# Tuning an antibody against a C-methyltransferase domain

A loop phenylalanine, touched by both antibody chains, marks this site on a C-methyltransferase domain-containing protein from a Pelagibacterales bacterium. All structures and binding outcomes here are computed, and none has been measured.

Target: MESRNIKLTKNLQKKIYKVRENVRKNILKLKSKNSKVIGYGSPAKATTALNFFGISSEIECIVEDNKLKHGKFLPGMNIPIVSRSEIKPKPDYALVLAWNFFDEIKKNNIDLAQKFINIKDLES

Starting antibody Fv: VH: EVQLVESGGGLVQPGGSLRLSCVASGFTFSNHIMNWVRQAPGKGLEWLSYIGGWLKLSYYADSVKGRFTISRDNAKNSMYLQMNSLRAEDTAVYYCVRVDVVEVEGRNERYMDSWGQGTLVTVSS VL: DIVMTQSPLSLPVTPGEPASISCRSSQSLLFGGFNYLDWYLQKPGQSPQLLIYLASYRFSGVPDRFSGSGSGTDFTLKISRVEAEDVGVYYCMQTLQLYTFGQGTRLEIK

Predicted structure:
């Protein structure tokens, strides 16, 4: 017989998988409209998020402020890590992968994209 | 059906230049990362260059960096390789290669799925 | 930079017998639960064609006598029963950081 702890763990897993599916679905909707999408965030956080959500091919590049990371690629995804100066033409969306820094990133990069999307807002 | 057709190969002297073209059809060209890969006669495959779809971010193997320039014209479904300061070791068949996406266990992964027939570049005095 | 080393470089095989080709990388190709290693076949006079991606997944239309295995730095392509149409040069390629091919293994019928 399944214990209360096992049942609570299964409910948490279902919630996590639903969040994963929602994020993936919302990103695929952007791509189905031929939207031009870049990511913003540290390579480590971007790698973890994109692997979990399975959306690596939908992102053309990751913008990173650290010059030491420029010219490198996210492992396995072959997504280049670039400076904001390489973003021409202007994309339709910049997906912010480190959601707790969204307002700061948008404020500091207002001209980088037509619209900024917080990845947390795609969870529903 | 996906088709990639390379052209522009030929005989050139060391120090000379050539421009290779690849014309694509059967898919939305601007959505795909494209590559150049070469193969010297009787030798193995060597990746040379990568170009992104709409940003056209470009990357090169060390063996050709500074001498070769990849570019694309998405309106013409075409990719190019401008080769300058050619050397004898650049003699090879040059392939245009498409990157596509496959879904594996809920993740989209990239792979080189389509190759053109190749175009021969011979660098000889 | 990731260096890819194949062995053997030449592999004569009797039709109907198995064949095994080894590929070793200078760095682990395991990331996020996948091994970023592909296998290609270049038949005589043809362009390369994809056989296996992510170390063990057969590409569409590839016969099941081809199988890939391995993890980390050591990978193997196996052909359970070699056929005449399998003649050509086999390449491994790492896809973890852009692309690097191995030197190739020439499979020949003896």
């Amino acid at each position: 017989m399944e214990s209360r702890n096992i049942k609570l763990t299964k409910n948490l897993q279902k919630k996590i998988y639903k969040v994963r599916e929602n994020v993936r679905k919302n990103i695929l909707k952007l791509k189905s409209k031929n939207s031009k999408v870049i990511g913003y965030g540290s390579p480590a956080k971007a790698t973890t998020a994109l692997n979990f959500f399975g959306i690596s091919s939908e992102i053309e590049c990751i913008v990173e402020d650290n010059k030491l990371k420029h010219g490198k690629f996210l492992p396995g995804m072959n997504i280049p890590i670039v400076s904001r100066s390489e973003i021409k033409p202007k994309p339709d969306y910049a997906l912010v992968l480190a959601w707790n820094f969204f307002d700061e990133i948008k404020k500091n990069n207002i001209d980088l994209a037509q619209k900024f999307i917080n990845i947390k807002d795609l969870e529903s | 059906e996906v088709q990639l057709v390379e052209s522009g190969g030929g005989l050139v002297q060391p120090g000379g230049s050539l421009r290779l073209s690849c014309v694509a059809s059967g898919f939305t060209f601007s959505n795909h990362i494209m590559n150049w890969v070469r193969q010297a006669p009787g030798k193995g495959l060597e990746w040379l260059s990568y170009i992104g779809g709409w940003l056209k971010l470009s990357y090169y193997a060390d063996s050709v960096k500074g001498r070769f320039t990849i570019s694309r014209d998405n309106a013409k479904n075409s990719m190019y390789l401008q080769m300058n300061s050619l050397r004898a070791e650049d003699t090879a068949v040059y392939y245009c290669v498409r990157v596509d996406v496959v879904e594996v266990e809920g993740r989209n992964e990239r792979y080189m799925d389509s190759w053109g027939q190749g175009t021969l570049v011979t660098v000889s005095s | 930079d990731i260096v890819m080393t194949q062995s053997p470089l030449s592999l004569p095989v009797t039709p109907g017998e198995p064949a095994s080709i080894s590929c070793r990388s200078s760095q682990s190709l395991l990331f996020g639960g996948f091994n970023y290693l592909d296998w290609y076949l270049q038949k005589p006079g043809q362009s390369p064609q994809l056989l296996i991606y992510l170390a063990s997944y057969r590409f569409s239309g590839v016969p099941d006598r081809f199988s890939g295995s391995g993890s980390g730095t050591d990978f193997t392509l196996k052909i359970s029963r070699v056929e005449a149409e399998d003649v050509g040069v086999y390449y491994c390629m790492q896809t973890l950081q852009l692309y690097t091919f191995g030197q190739g293994t020439r499979l020949e019928i003896k």

Antibody residues carry HC (heavy chain) or LC (light chain), and unprefixed residues belong to the target. Numbering is sequential along each chain. Each mutant is built from and compared with the parent sequence, the best design up to that point.

## HC Y59→E + LC F31→S + LC L96→K

What happens when three hydrophobic side chains turn polar or charged?

Result: Predicted affinity is much lower. In the parent sequence, HC Y59 rests on F73 and P80, LC F31 on T47 and P75, and LC L96 on P75. The mutant cannot be placed reliably, plausibly because these largely nonpolar surfaces lose suitable partners.

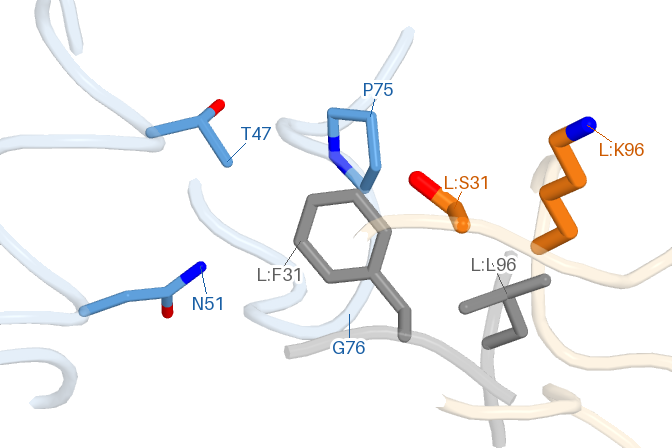
LC L96→K and LC F31→S near T47, P75 and G76, with old side chains gray, new ones orange and target residues blue. Dashes in these pictures mark polar contacts in a single prediction; some don't hold up in repeat predictions, and the text doesn't count them.

## HC L57→K + HC Y59→W

How does CDR-H2 take a positive charge and a larger ring?

Result: The pair is predicted to be deleterious. HC K57 trades leucine's packing against C61, P80 and V82 for a salt bridge with E86, while HC W59 keeps F73 but loses P80. The charge pair apparently does not repay the lost nonpolar contact.

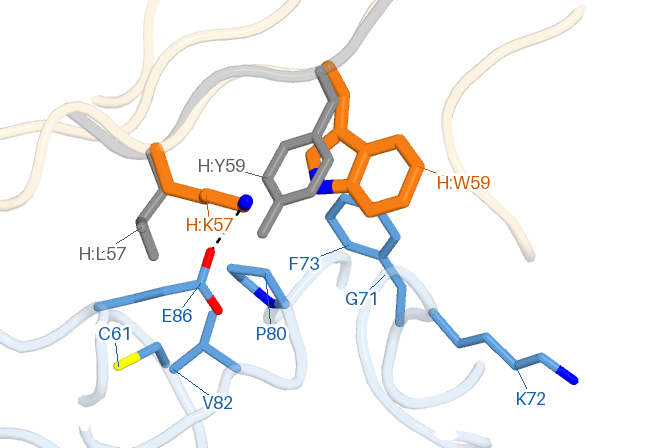
HC L57→K and HC Y59→W beside C61, F73, P80, V82 and E86.

## HC L57→E + HC R107→H + LC T95→S

What does an acid at HC position 57 do alongside replacements in both CDR3 loops?

Result: Predicted affinity is far lower. No dependable binding geometry emerges. Glutamate probably suits the nonpolar patch under HC L57 poorly, and histidine may not reproduce the hydrogen bond from HC R107 to N51. The original LC T95 only grazes the target.

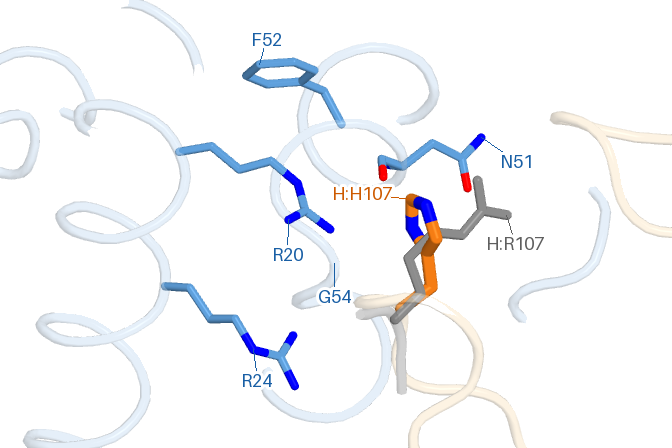
HC R107→H, overlaid on the parent's pose, near R24, N51 and G54.

## HC Y59→W + HC G106→N

How does tryptophan fare when a CDR-H3 glycine also gains a side chain?

Result: This mutant's predicted affinity is lower. HC W59 retains F73 and P80 and adds a hydrogen bond to the G71 backbone, but HC N106 loses glycine's backbone bond to R24. That loss may matter, though tryptophan could share the blame.

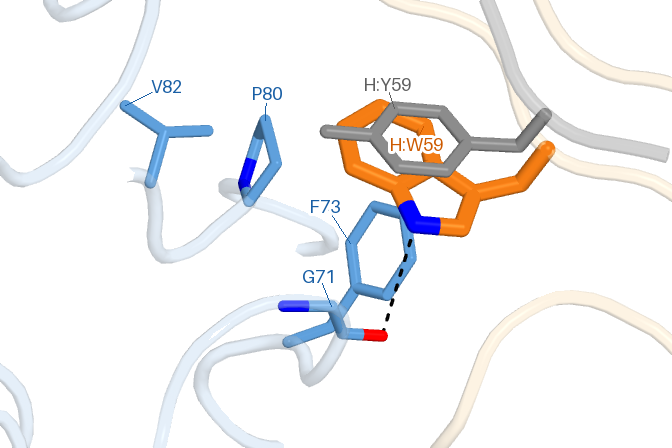
HC Y59→W beside G71, F73 and P80.

## HC Y50→N + LC T95→Y

What follows when CDR-H2 loses a tyrosine and CDR-L3 gains one?

Result: The exchange is predicted to be strongly deleterious, and the modelled complex is uncertain. Asparagine may be too short to reach the N78 backbone as HC Y50 does. A bulky ring could also crowd G76 and N78, which LC T95 merely brushes.

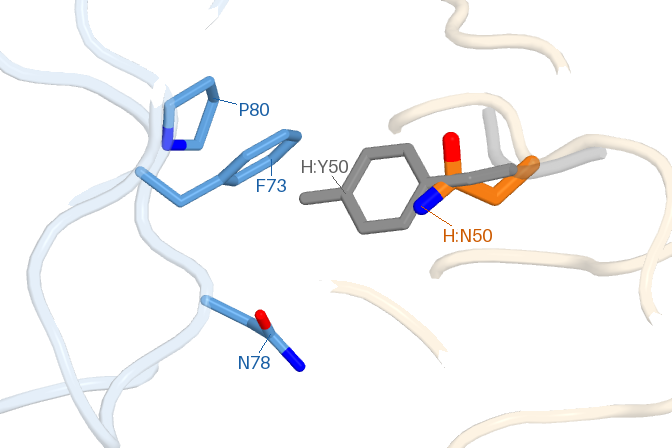
HC Y50→N near F73, N78 and P80.

## HC N108→Q + HC R110→Q + LC F31→Y

What is the effect of two glutamines in CDR-H3 and a hydroxyl in CDR-L1?

Result: Predicted affinity is higher, and this becomes the parent sequence. HC N108 bonds with S56 and E58; the longer HC Q108 also bonds with S57 and lies against I55. HC Q110 gives up arginine's contacts with S57 and I59 but still bonds with M77 and N78. LC Y31 stays on T47 and P75. Amides both donate and accept hydrogen bonds, which may suit these polar loops, although no replacement is tested alone.

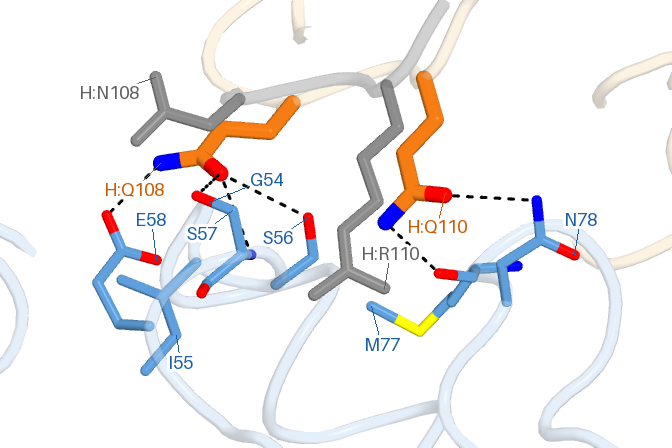
HC N108→Q and HC R110→Q among I55, S56, S57, E58, M77 and N78.

## HC E103→W + HC R107→S + LC T95→Q + LC L96→Y

What if CDR-H3 sheds two charges while CDR-L3 grows bulkier?

Result: Predicted affinity drops sharply. HC W103 exchanges a salt bridge with R24 for contact with L28, and HC S107 no longer reaches N51. LC Y96 preserves leucine's contacts and LC Q95 remains peripheral, so the lost polar links are a plausible cause.

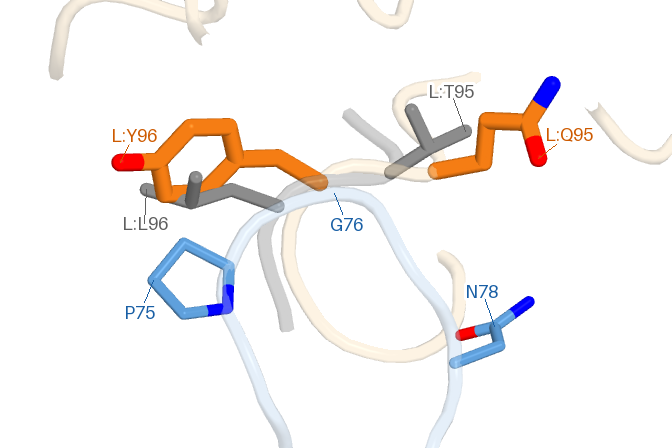
LC L96→Y and LC T95→Q beside P75, G76 and N78.

## HC L57→I + HC Y59→L + HC R107→Y + LC Y31→L

How does the interface respond to a different mix of rings and branched side chains?

Result: The combination is predicted to be highly deleterious, with no trustworthy pose. It removes the rings that meet F73, P80 and P75, reshapes HC L57 and discards the arginine that bonds to N51. Shape may count as much as hydrophobicity.

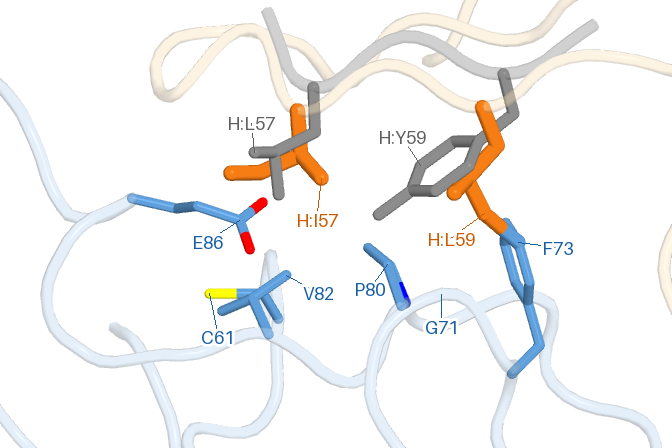
HC L57→I and HC Y59→L near C61, F73, P80 and V82.

## HC Y50→Q + HC W54→Q + HC Y59→F + HC G106→D

What comes of replacing three CDR-H2 aromatics and a CDR-H3 glycine?

Result: Predicted affinity is much lower. HC Q54 gains a hydrogen bond to N34 but abandons tryptophan's packing against K36, I38, P89 and P91. HC Q50 still bonds with N78 but loses F73. HC F59 keeps its partners and HC D106 bonds through its backbone to R20 and R24, leaving lost aromatic surface as the likeliest explanation.

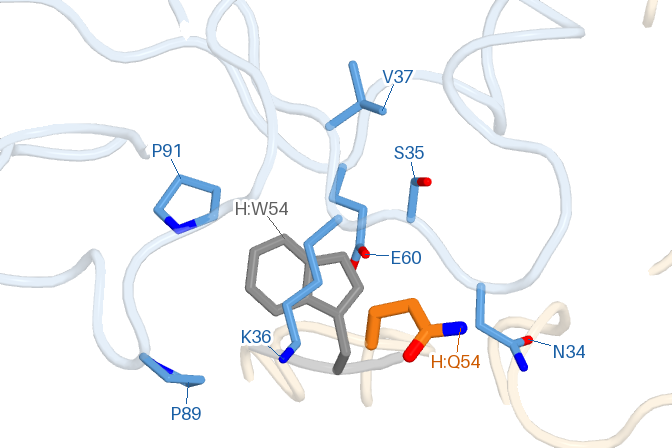
HC W54→Q near N34, K36, E60, P89 and P91.

## HC G53→R + HC S58→A + HC V99→I + LC Y31→H

How does arginine in place of a CDR-H2 glycine fare amid three milder replacements?

Result: The set is predicted to be beneficial and is carried forward. Whereas HC G53 hardly meets E60, HC R53 forms a salt bridge with it and bonds to the S57 and I59 backbones. This charge match may drive the gain, but it is not isolated. HC A58 stays off the target, HC I99 skims N78, and LC H31 keeps P75 while losing T47.

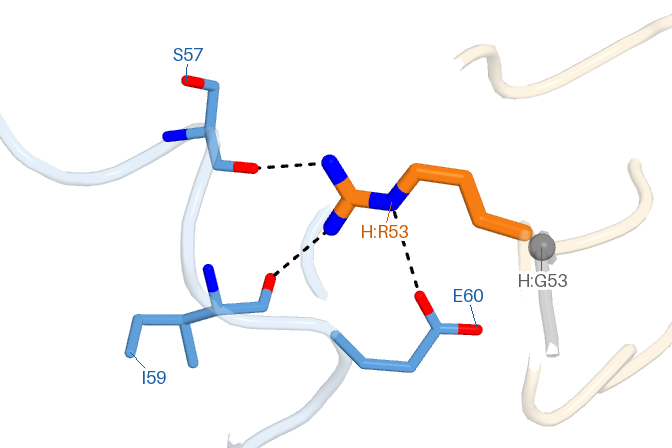
HC G53→R beside S57, I59 and E60.

## HC L55→I + LC Y36→L + LC L96→A + LC L98→I

What happens when four hydrophobic residues are trimmed or rebranched?

Result: Predicted affinity falls steeply, and the antibody finds no convincing placement. In the parent sequence, HC L55 lies against E60, I87 and K88, while the three LC residues cover F73, P75 and G76. The replacements may loosen both patches.

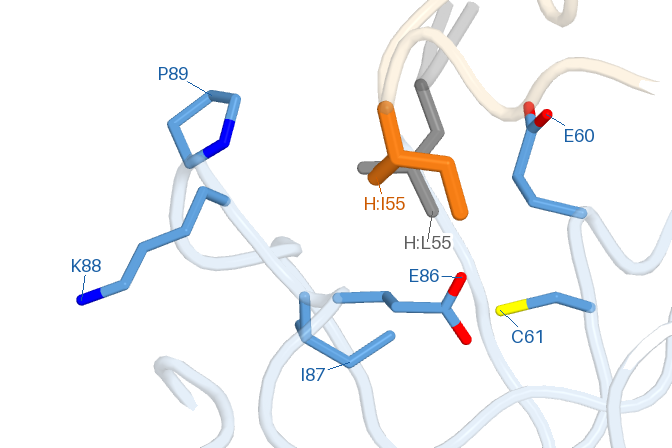
HC L55→I near E60, I87 and K88.

## HC L55→Y + LC L96→I

What if one leucine becomes aromatic and another becomes its isomer?

Result: These replacements are predicted to be strongly deleterious. Both positions keep their contacts and HC Y55 adds P89, so local contacts do not explain the drop. Nearby, HC R53 loses its salt bridge and HC W54 loses I38 and P91, suggesting that CDR-H2 shifts.

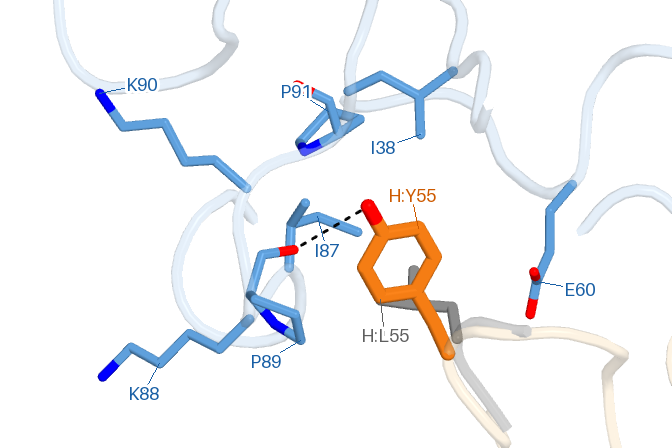
HC L55→Y among I38, E60, I87, K88, P89 and P91.

## HC Y50→F + LC Y36→R

What follows when one tyrosine loses its hydroxyl and another becomes arginine?

Result: The pair is predicted to be neutral, so the parent sequence stands. HC F50 loses the bond to the N78 backbone and most of its packing, while LC R36 stays against G76 and adds a bond to its backbone. The effects may cancel, or both may be small.

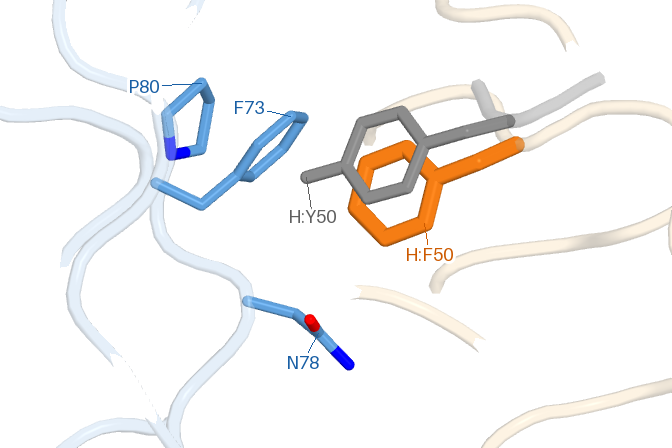
HC Y50→F near F73, N78 and P80.

## HC E109→I + LC G32→M

How do new nonpolar side chains in CDR-H3 and CDR-L1 affect the design?

Result: Predicted affinity is higher, and both replacements are kept. LC M32 reaches T48 and N51, where glycine makes no lasting contact. HC I109 loses glutamate's faint contacts with N51 and G76. The added packing is a plausible cause, though removing the charge could contribute.

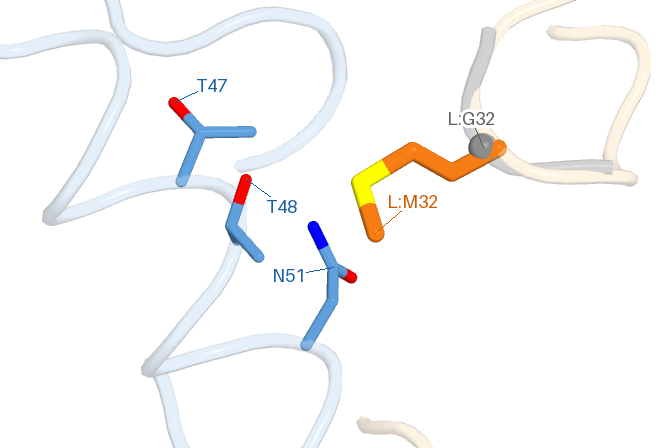
LC G32→M beside T47, T48 and N51.

## The resulting design

This last mutant is the best overall, with predicted affinity far higher than at the start. It carries HC G53→R + HC S58→A + HC V99→I + HC N108→Q + HC E109→I + HC R110→Q + LC F31→H + LC G32→M.

Final antibody Fv: VH: EVQLVESGGGLVQPGGSLRLSCVASGFTFSNHIMNWVRQAPGKGLEWLSYIGRWLKLAYYADSVKGRFTISRDNAKNSMYLQMNSLRAEDTAVYYCVRIDVVEVEGRQIQYMDSWGQGTLVTVSS VL: DIVMTQSPLSLPVTPGEPASISCRSSQSLLHMGFNYLDWYLQKPGQSPQLLIYLASYRFSGVPDRFSGSGSGTDFTLKISRVEAEDVGVYYCMQTLQLYTFGQGTRLEIK

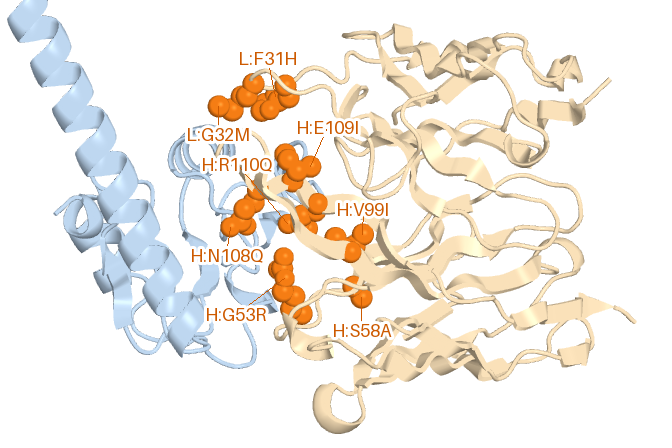
The final complex, with the target pale blue, the antibody pale orange and side chains that differ from the start as orange spheres.

## What this target wants

The predictions favor a hydrophobic CDR-H2 with a well-placed positive charge: HC R53 at E60, HC W54 across K36, I38 and P91, HC L55 at I87, HC L57 at C61, and HC Y50 and HC Y59 around F73. In CDR-H3 they favor polar partners: HC E103 for R24, HC R107 for N51, HC Q108 for S56 to E58, and HC Q110 for M77 and N78. The preferred light chain sets a ring at LC position 31 and LC L96 against P75, with LC M32 reaching T48.

Because replacements always come in groups, each preference is an inference. The predictions argue against charges at HC positions 57 and 59, stripping interface rings, and reshaping the contacting leucines, even into isoleucine.